# A nanobody against a bacterial DUF1569 protein

An aspartate sits on a helix of this bacterial DUF1569 domain-containing protein, surrounded by a mix of charged and small nonpolar side chains. That helix and a second one formed most of the site for a 121-residue nanobody. Every structure and outcome here was computed, and no affinity was measured.

Target sequence: MPVHNVFDAEERDALIARIDTLQAETRPRWGKMNAGQMLAHNSLIFEGALNDTYPTMNPVLRWVVSRLIRGAVIGDRPYIKNSRTVPAWVVADPRDFEKEKDRLLGNIARVHELGPSHFEGKHNPTFGRLTAAEWNRVFIKHLDYHLDQFGV

Starting nanobody, numbered sequentially rather than by an antibody scheme: QVQLVESGGGLVQAGGSLRLSCAASGFIENILLMRWYRQAPGKEREWVAAIYWHTGYTYYADSVKGRFTISRDNAKNTVYLQMNSLKPEDTAVYYCNVFMFSPGGYFELYWGQGTQVTVSA

Predicted structure:
Amino acid sequence: MPVHNVFDAEERDALIARIDTLQAETRPRWGKMNAGQMLAHNSLIFEGALNDTYPTMNPVLRWVVSRLIRGAVIGDRPYIKNSRTVPAWVVADPRDFEKEKDRLLGNIARVHELGPSHFEGKHNPTFGRLTAAEWNRVFIKHLDYHLDQFGV
Amino acid sequence: QVQLVESGGGLVQAGGSLRLSCAASGFIENILLMRWYRQAPGKEREWVAAIYWHTGYTYYADSVKGRFTISRDNAKNTVYLQMNSLKPEDTAVYYCNVFMFSPGGYFELYWGQGTQVTVSA
Repeated sequence: MPVHNVFDAEERDALIARIDTLQAETRPRWGKMNAGQMLAHNSLIFEGALNDTYPTMNPVLRWVVSRLIRGAVIGDRPYIKNSRTVPAWVVADPRDFEKEKDRLLGNIARVHELGPSHFEGKHNPTFGRLTAAEWNRVFIKHLDYHLDQFGV
Repeated sequence: QVQLVESGGGLVQAGGSLRLSCAASGFIENILLMRWYRQAPGKEREWVAAIYWHTGYTYYADSVKGRFTISRDNAKNTVYLQMNSLKPEDTAVYYCNVFMFSPGGYFELYWGQGTQVTVSA
């Protein structure tokens, strides 16, 4: 399955448009998050990279988790439907859907504005130094999975 | 610093048409998209349509596809919503917003005050 390129303006706009069609009451095809929680969940991933803020996690657990998810997150393996979210990125509390939607749109647009040169070689605490293409996979492969989860 | 002014609302019979306008003024640079939302009494605000400034692509909620058309005039920083085949269910306050880049790499969202559309049976 091809991975869209957040650094391309047409693909960014198409991605943002998919998010705009989502409604607060949209039910997921699988999993337990509601639409607002899913949007917040994806913002955590973007904001981790943008602000160099990653959820605190036990270093041993982080190492184990990275070995389990590397192929899915930055490699070519598809995400497995209904897979558990790693504890550091779980969002279970109530969320304001419209605020979370605009938050995520802003994060996507900010990644695009910074461009691939900002991300090339940037250190990821879980996976080490990543290319811009691998960072795109961190952002977009996971987001595409969740948007498909919600039928958009 | 940015103001949005909606206009063109009013009372119309079912099957009729209205054209809404949303003019953006103030410090207007680097618009990403402009959108229309609506809010009926006692209901949540819902997205209606969007136009993306760079690409010109337009998108619509399923409830209005084929009846509503969003367009823009870039020289005036204005978007329009042509609403045809109006139904009583389209009765709402219609809001526009602009999502834009600001200096320093932040994105800003501005809302208009809204314009009332009432569709009589």

At the start, the binder's CDR2 lay along the target's first helix, around D13 to D20, and CDR3 covered the second, around D102 to E113. Binder R35, in CDR1, formed salt bridges to target D20 and D102.

## CDR2 and the base of CDR3

Round 1 paired Y52F in CDR2 with L109V in CDR3, and predicted affinity rose sharply. Y52 had touched target D13, I16 and A17 and hydrogen-bonded to D20 and the A17 backbone. F52 kept only D13 and I16, while binder Y59 took up a hydrogen bond to D20. V109 touched target D102, as leucine had. Removing the hydroxyl may have freed D20 for a better partner, though neither substitution was tested alone. Both were carried forward.

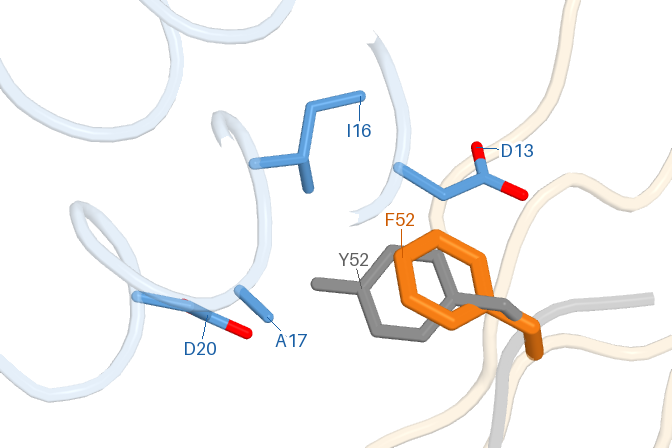
Y52F beside target D13, I16, A17 and D20, with the old side chain gray, the new one orange and target residues blue. These views use one predicted model apiece and draw its polar contacts as dashes; the text goes by what most predictions agree on, which may be fewer bonds.

In round 2, V109R scored below the best design so far. The arginine added a salt bridge to target D102, but binder Y37 lost its hydrogen bond to target K101. Since binder R35 already paired with D102, a second positive charge may have added little. Valine stayed.

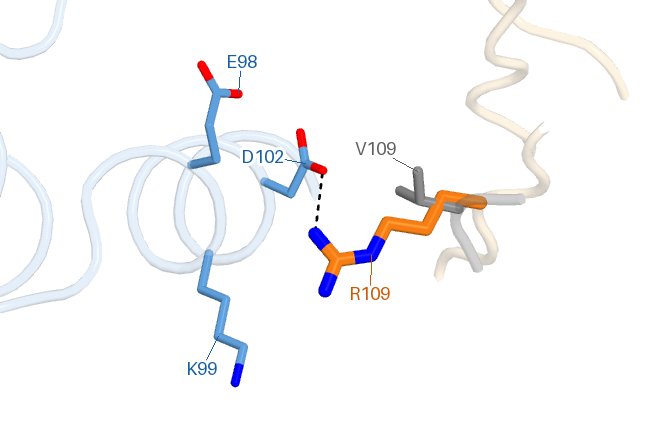
V109R with target E98, K99 and D102.

Round 3 combined F52H and Y59M in CDR2 and was predicted to be very harmful. The changes removed the phenyl ring against target I16 and the hydroxyl bonded to D20. The variant could not be placed reliably, so its contacts were unknown, and it was dropped.

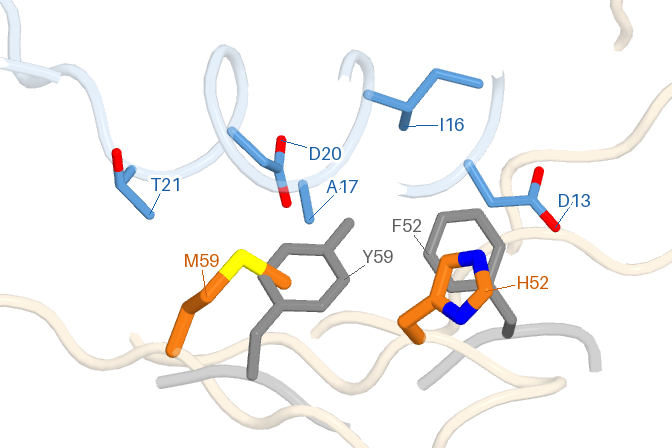
F52H and Y59M with target D13, I16, A17, D20 and T21.

## The aromatic side chains of CDR3 and CDR2

Y106S, in round 4, was predicted to be harmless. This CDR3 tyrosine had only grazed target R110, and serine made no lasting contact, suggesting that the ring contributed little. With no gain, Y106 remained.

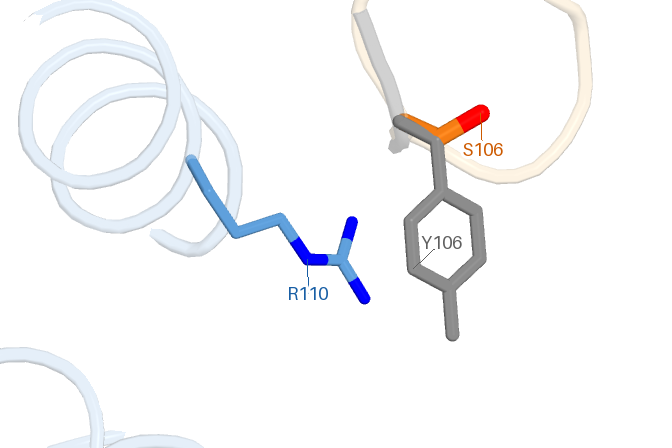
Y106S near target R110.

With F52W and the CDR3 substitution F101M in round 5, predicted affinity fell steeply. F52 had rested against target D13 and I16, and F101 against A109. No trustworthy model of the complex emerged. Tryptophan may have been too bulky, but its effect could not be separated from that of methionine, and neither was kept.

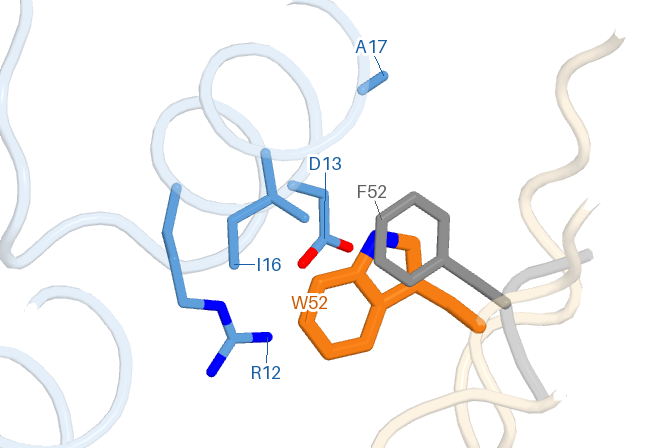
F52W with target R12, D13, I16 and A17.

Round 6 introduced F101Y and F107L in CDR3 and scored level with the best design so far. Y101 kept target A109 and reached E113, while the smaller L107 kept G106 and A109 but lost R110. The changes may have offset each other, or both may have been mild. Neither was adopted.

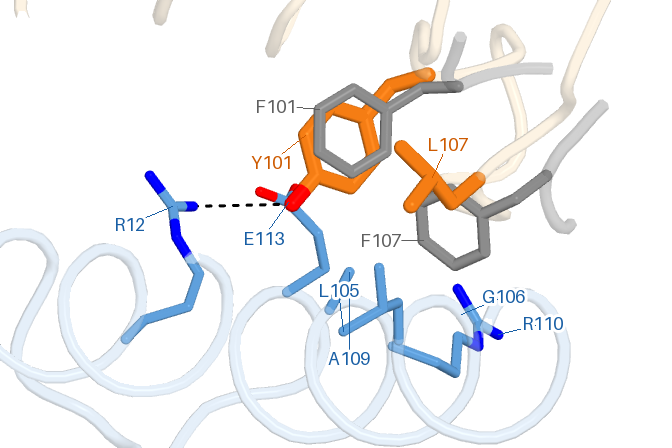
F101Y and F107L with target R12, L105, G106, A109, R110 and E113.

F52M, in round 7, left predicted affinity about unchanged. Methionine touched target D13 and I16 just as phenylalanine had, so a flexible nonpolar chain could apparently stand in for the ring. F52 was retained.

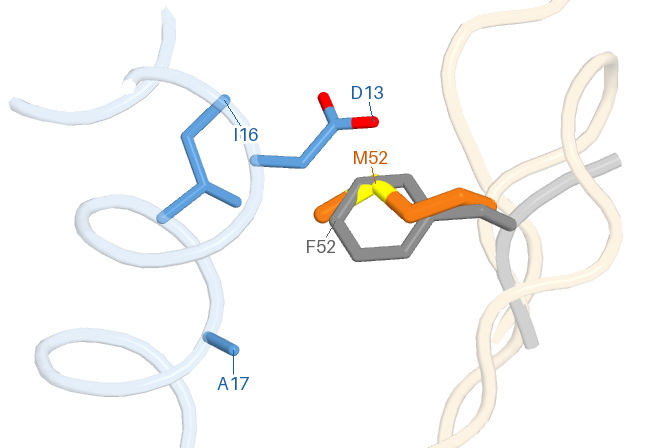
F52M with target D13, I16 and A17.

Round 8 tried F52H alone, and it scored far below the best design so far. Histidine gained a hydrogen bond to target D13 but lost I16. Together with the methionine result, this suggested that nonpolar contact with I16 mattered more than a polar bond to D13. The variant was discarded.

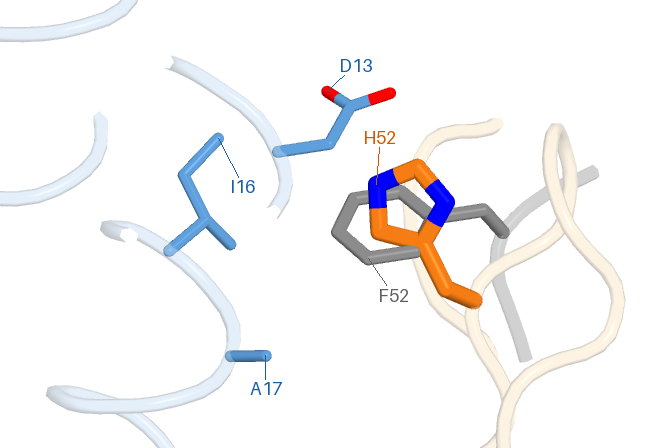
F52H with target D13, I16 and A17.

## Around target D20

In round 9, R35K caused a large fall in predicted affinity. Arginine had formed salt bridges with both target D20 and D102, whereas lysine held only D20. Binder Y37 also lost its bond to target K101, but that had happened at no evident cost in round 7. Arginine's longer reach and broad guanidinium group were probably needed to span the two helices, and it stayed.

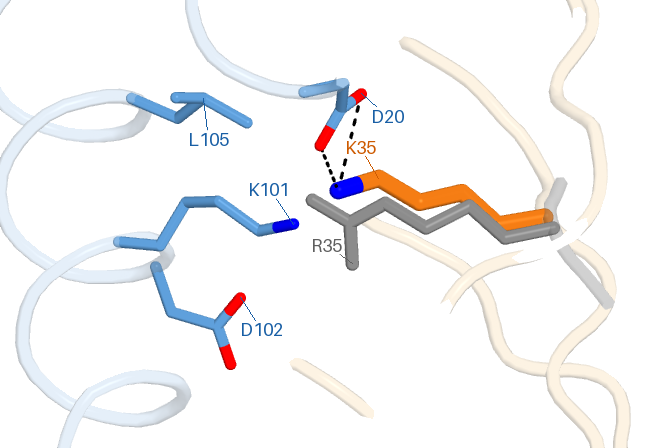
R35K with target D20, K101, D102 and L105.

The round 10 pair, F52L and Y59F, was predicted to be strongly harmful. L52 touched target D13 but no longer I16. F59 lay against A17, D20 and T21 but had no hydroxyl to bond to D20. Either loss could have explained the result, and both substitutions were set aside.

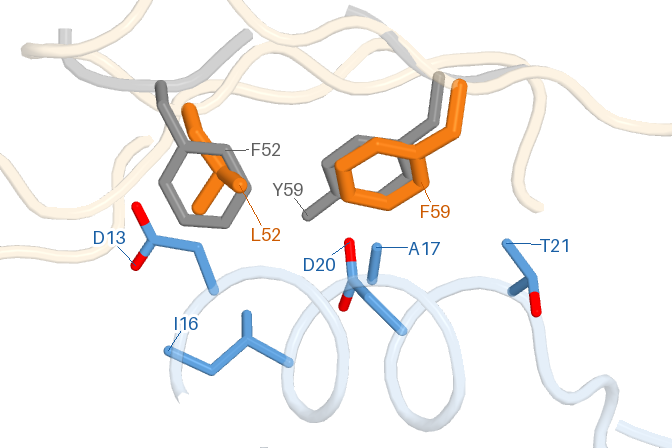
F52L and Y59F with target D13, I16, A17, D20 and T21.

Round 11 brought together R35Y and Y59M, scoring far below the best design so far. The pair removed the salt bridges to target D20 and D102 along with the hydroxyl bonded to D20. The variant's position on the target was too uncertain to read new contacts, and it was not kept.

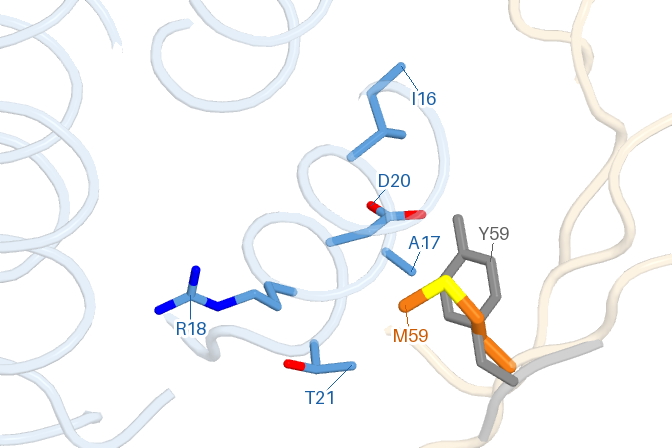
Y59M with target I16, A17, R18, D20 and T21, with the variant laid onto the earlier design's pose.

Predicted affinity fell heavily in round 12, with L32I and R35S in CDR1. L32 had only brushed target R12, D13 and I16, whereas R35 had linked D20 and D102. No dependable binding geometry was found. The short, neutral serine was the likelier cause, given the lysine result, but was not tested alone. Both were dropped.

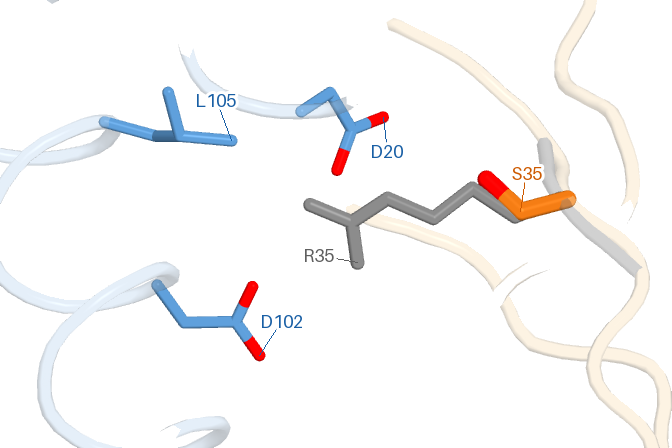
R35S with target D20, D102 and L105, with the variant laid onto the earlier design's pose.

F52Y and Y59Q, in round 13, scored below the best design so far. The restored Y52 kept target D13 and I16, regained A17 and hydrogen-bonded to D20 again, while Q59 touched A17 and T21 but left D20. This resembled the starting arrangement and hinted that D20 was better served from position 59. Neither substitution was carried forward.

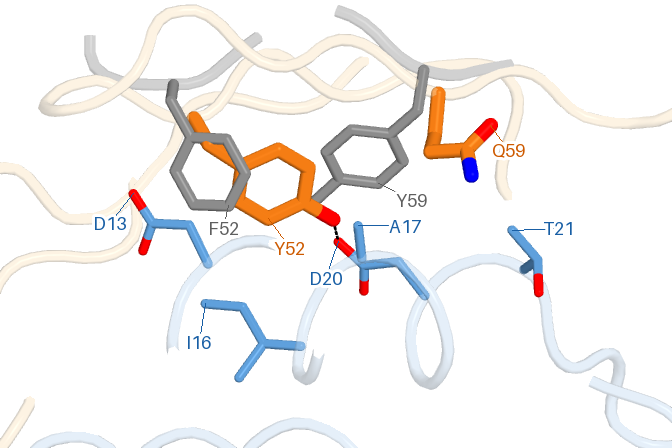
F52Y and Y59Q with target D13, I16, A17, D20 and T21.

Round 14 combined Y59T with Y106F and was predicted to be harmful. T59 kept target A17 but lost D20, which bonded to binder W47 instead. F106 made no persistent contact, where tyrosine had skimmed target R110. Because position 106 had tolerated serine, the shortened residue 59 was the more plausible cause. Both tyrosines stayed.

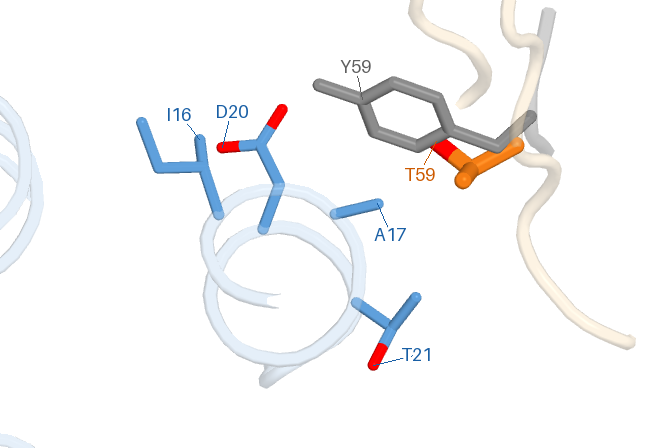
Y59T with target I16, A17, D20 and T21.

## CDR3 on the second helix

In round 15, F107Y raised predicted affinity. F107 had covered target G106, A109 and R110, while Y107 lay over D102, R103 and G106. Binder F101 gained R110, and the backbone of binder G104 hydrogen-bonded to target E113. Phenylalanine had made the same shift in round 4 without benefit, so the gain may have come from a hydroxyl suited to charged surroundings or from the new backbone bond. The substitution was kept.

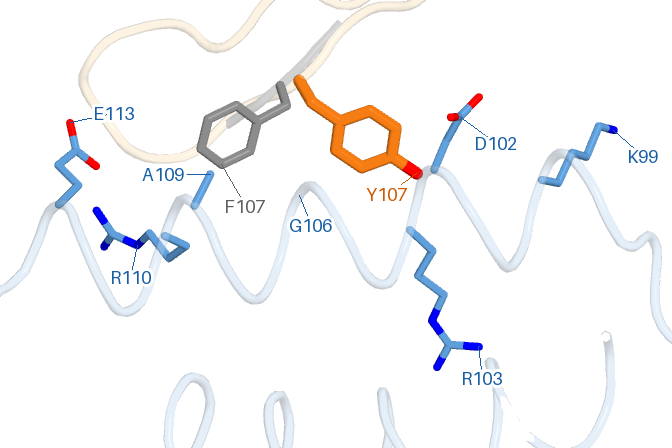
F107Y with target K99, D102, R103, G106, A109, R110 and E113.

## The whole interface

The best design overall carried Y52F, F107Y and L109V. It scored far above the starting nanobody, and its interface was modelled with confidence.

Final sequence: QVQLVESGGGLVQAGGSLRLSCAASGFIENILLMRWYRQAPGKEREWVAAIFWHTGYTYYADSVKGRFTISRDNAKNTVYLQMNSLKPEDTAVYYCNVFMFSPGGYYEVYWGQGTQVTVSA

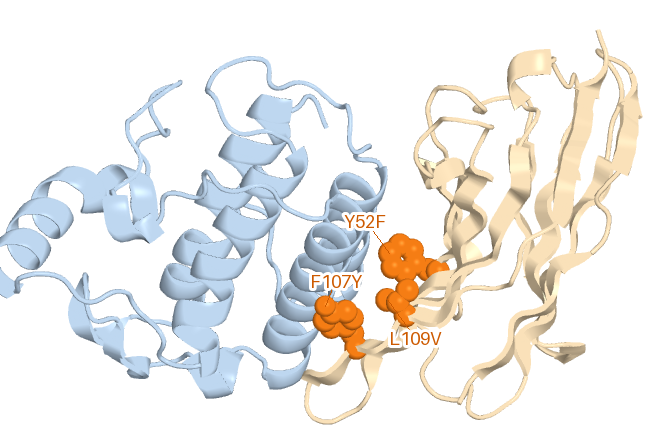
The final complex, with the target pale blue, the binder pale orange and side chains that differ from the start as orange spheres.

The predictions favored arginine at binder position 35, bridging target D20 and D102; even lysine fell far short. Position 52 needed a nonpolar side chain that reached target I16, either phenylalanine or methionine. Tyrosine appeared best at 59, hydrogen-bonding to D20, although it was only ever replaced alongside another substitution.

On the second helix, they favored tyrosine at binder 107, over target D102, R103 and G106, and valine over arginine at 109. Binder 106 was tolerant. Framework residues Y37 and W47 and CDR3 residue F99 also met the target but were never varied.

The predictions argued against histidine at 52, any loss of the arginine at 35, and trading an established contact for an extra hydrogen bond or salt bridge.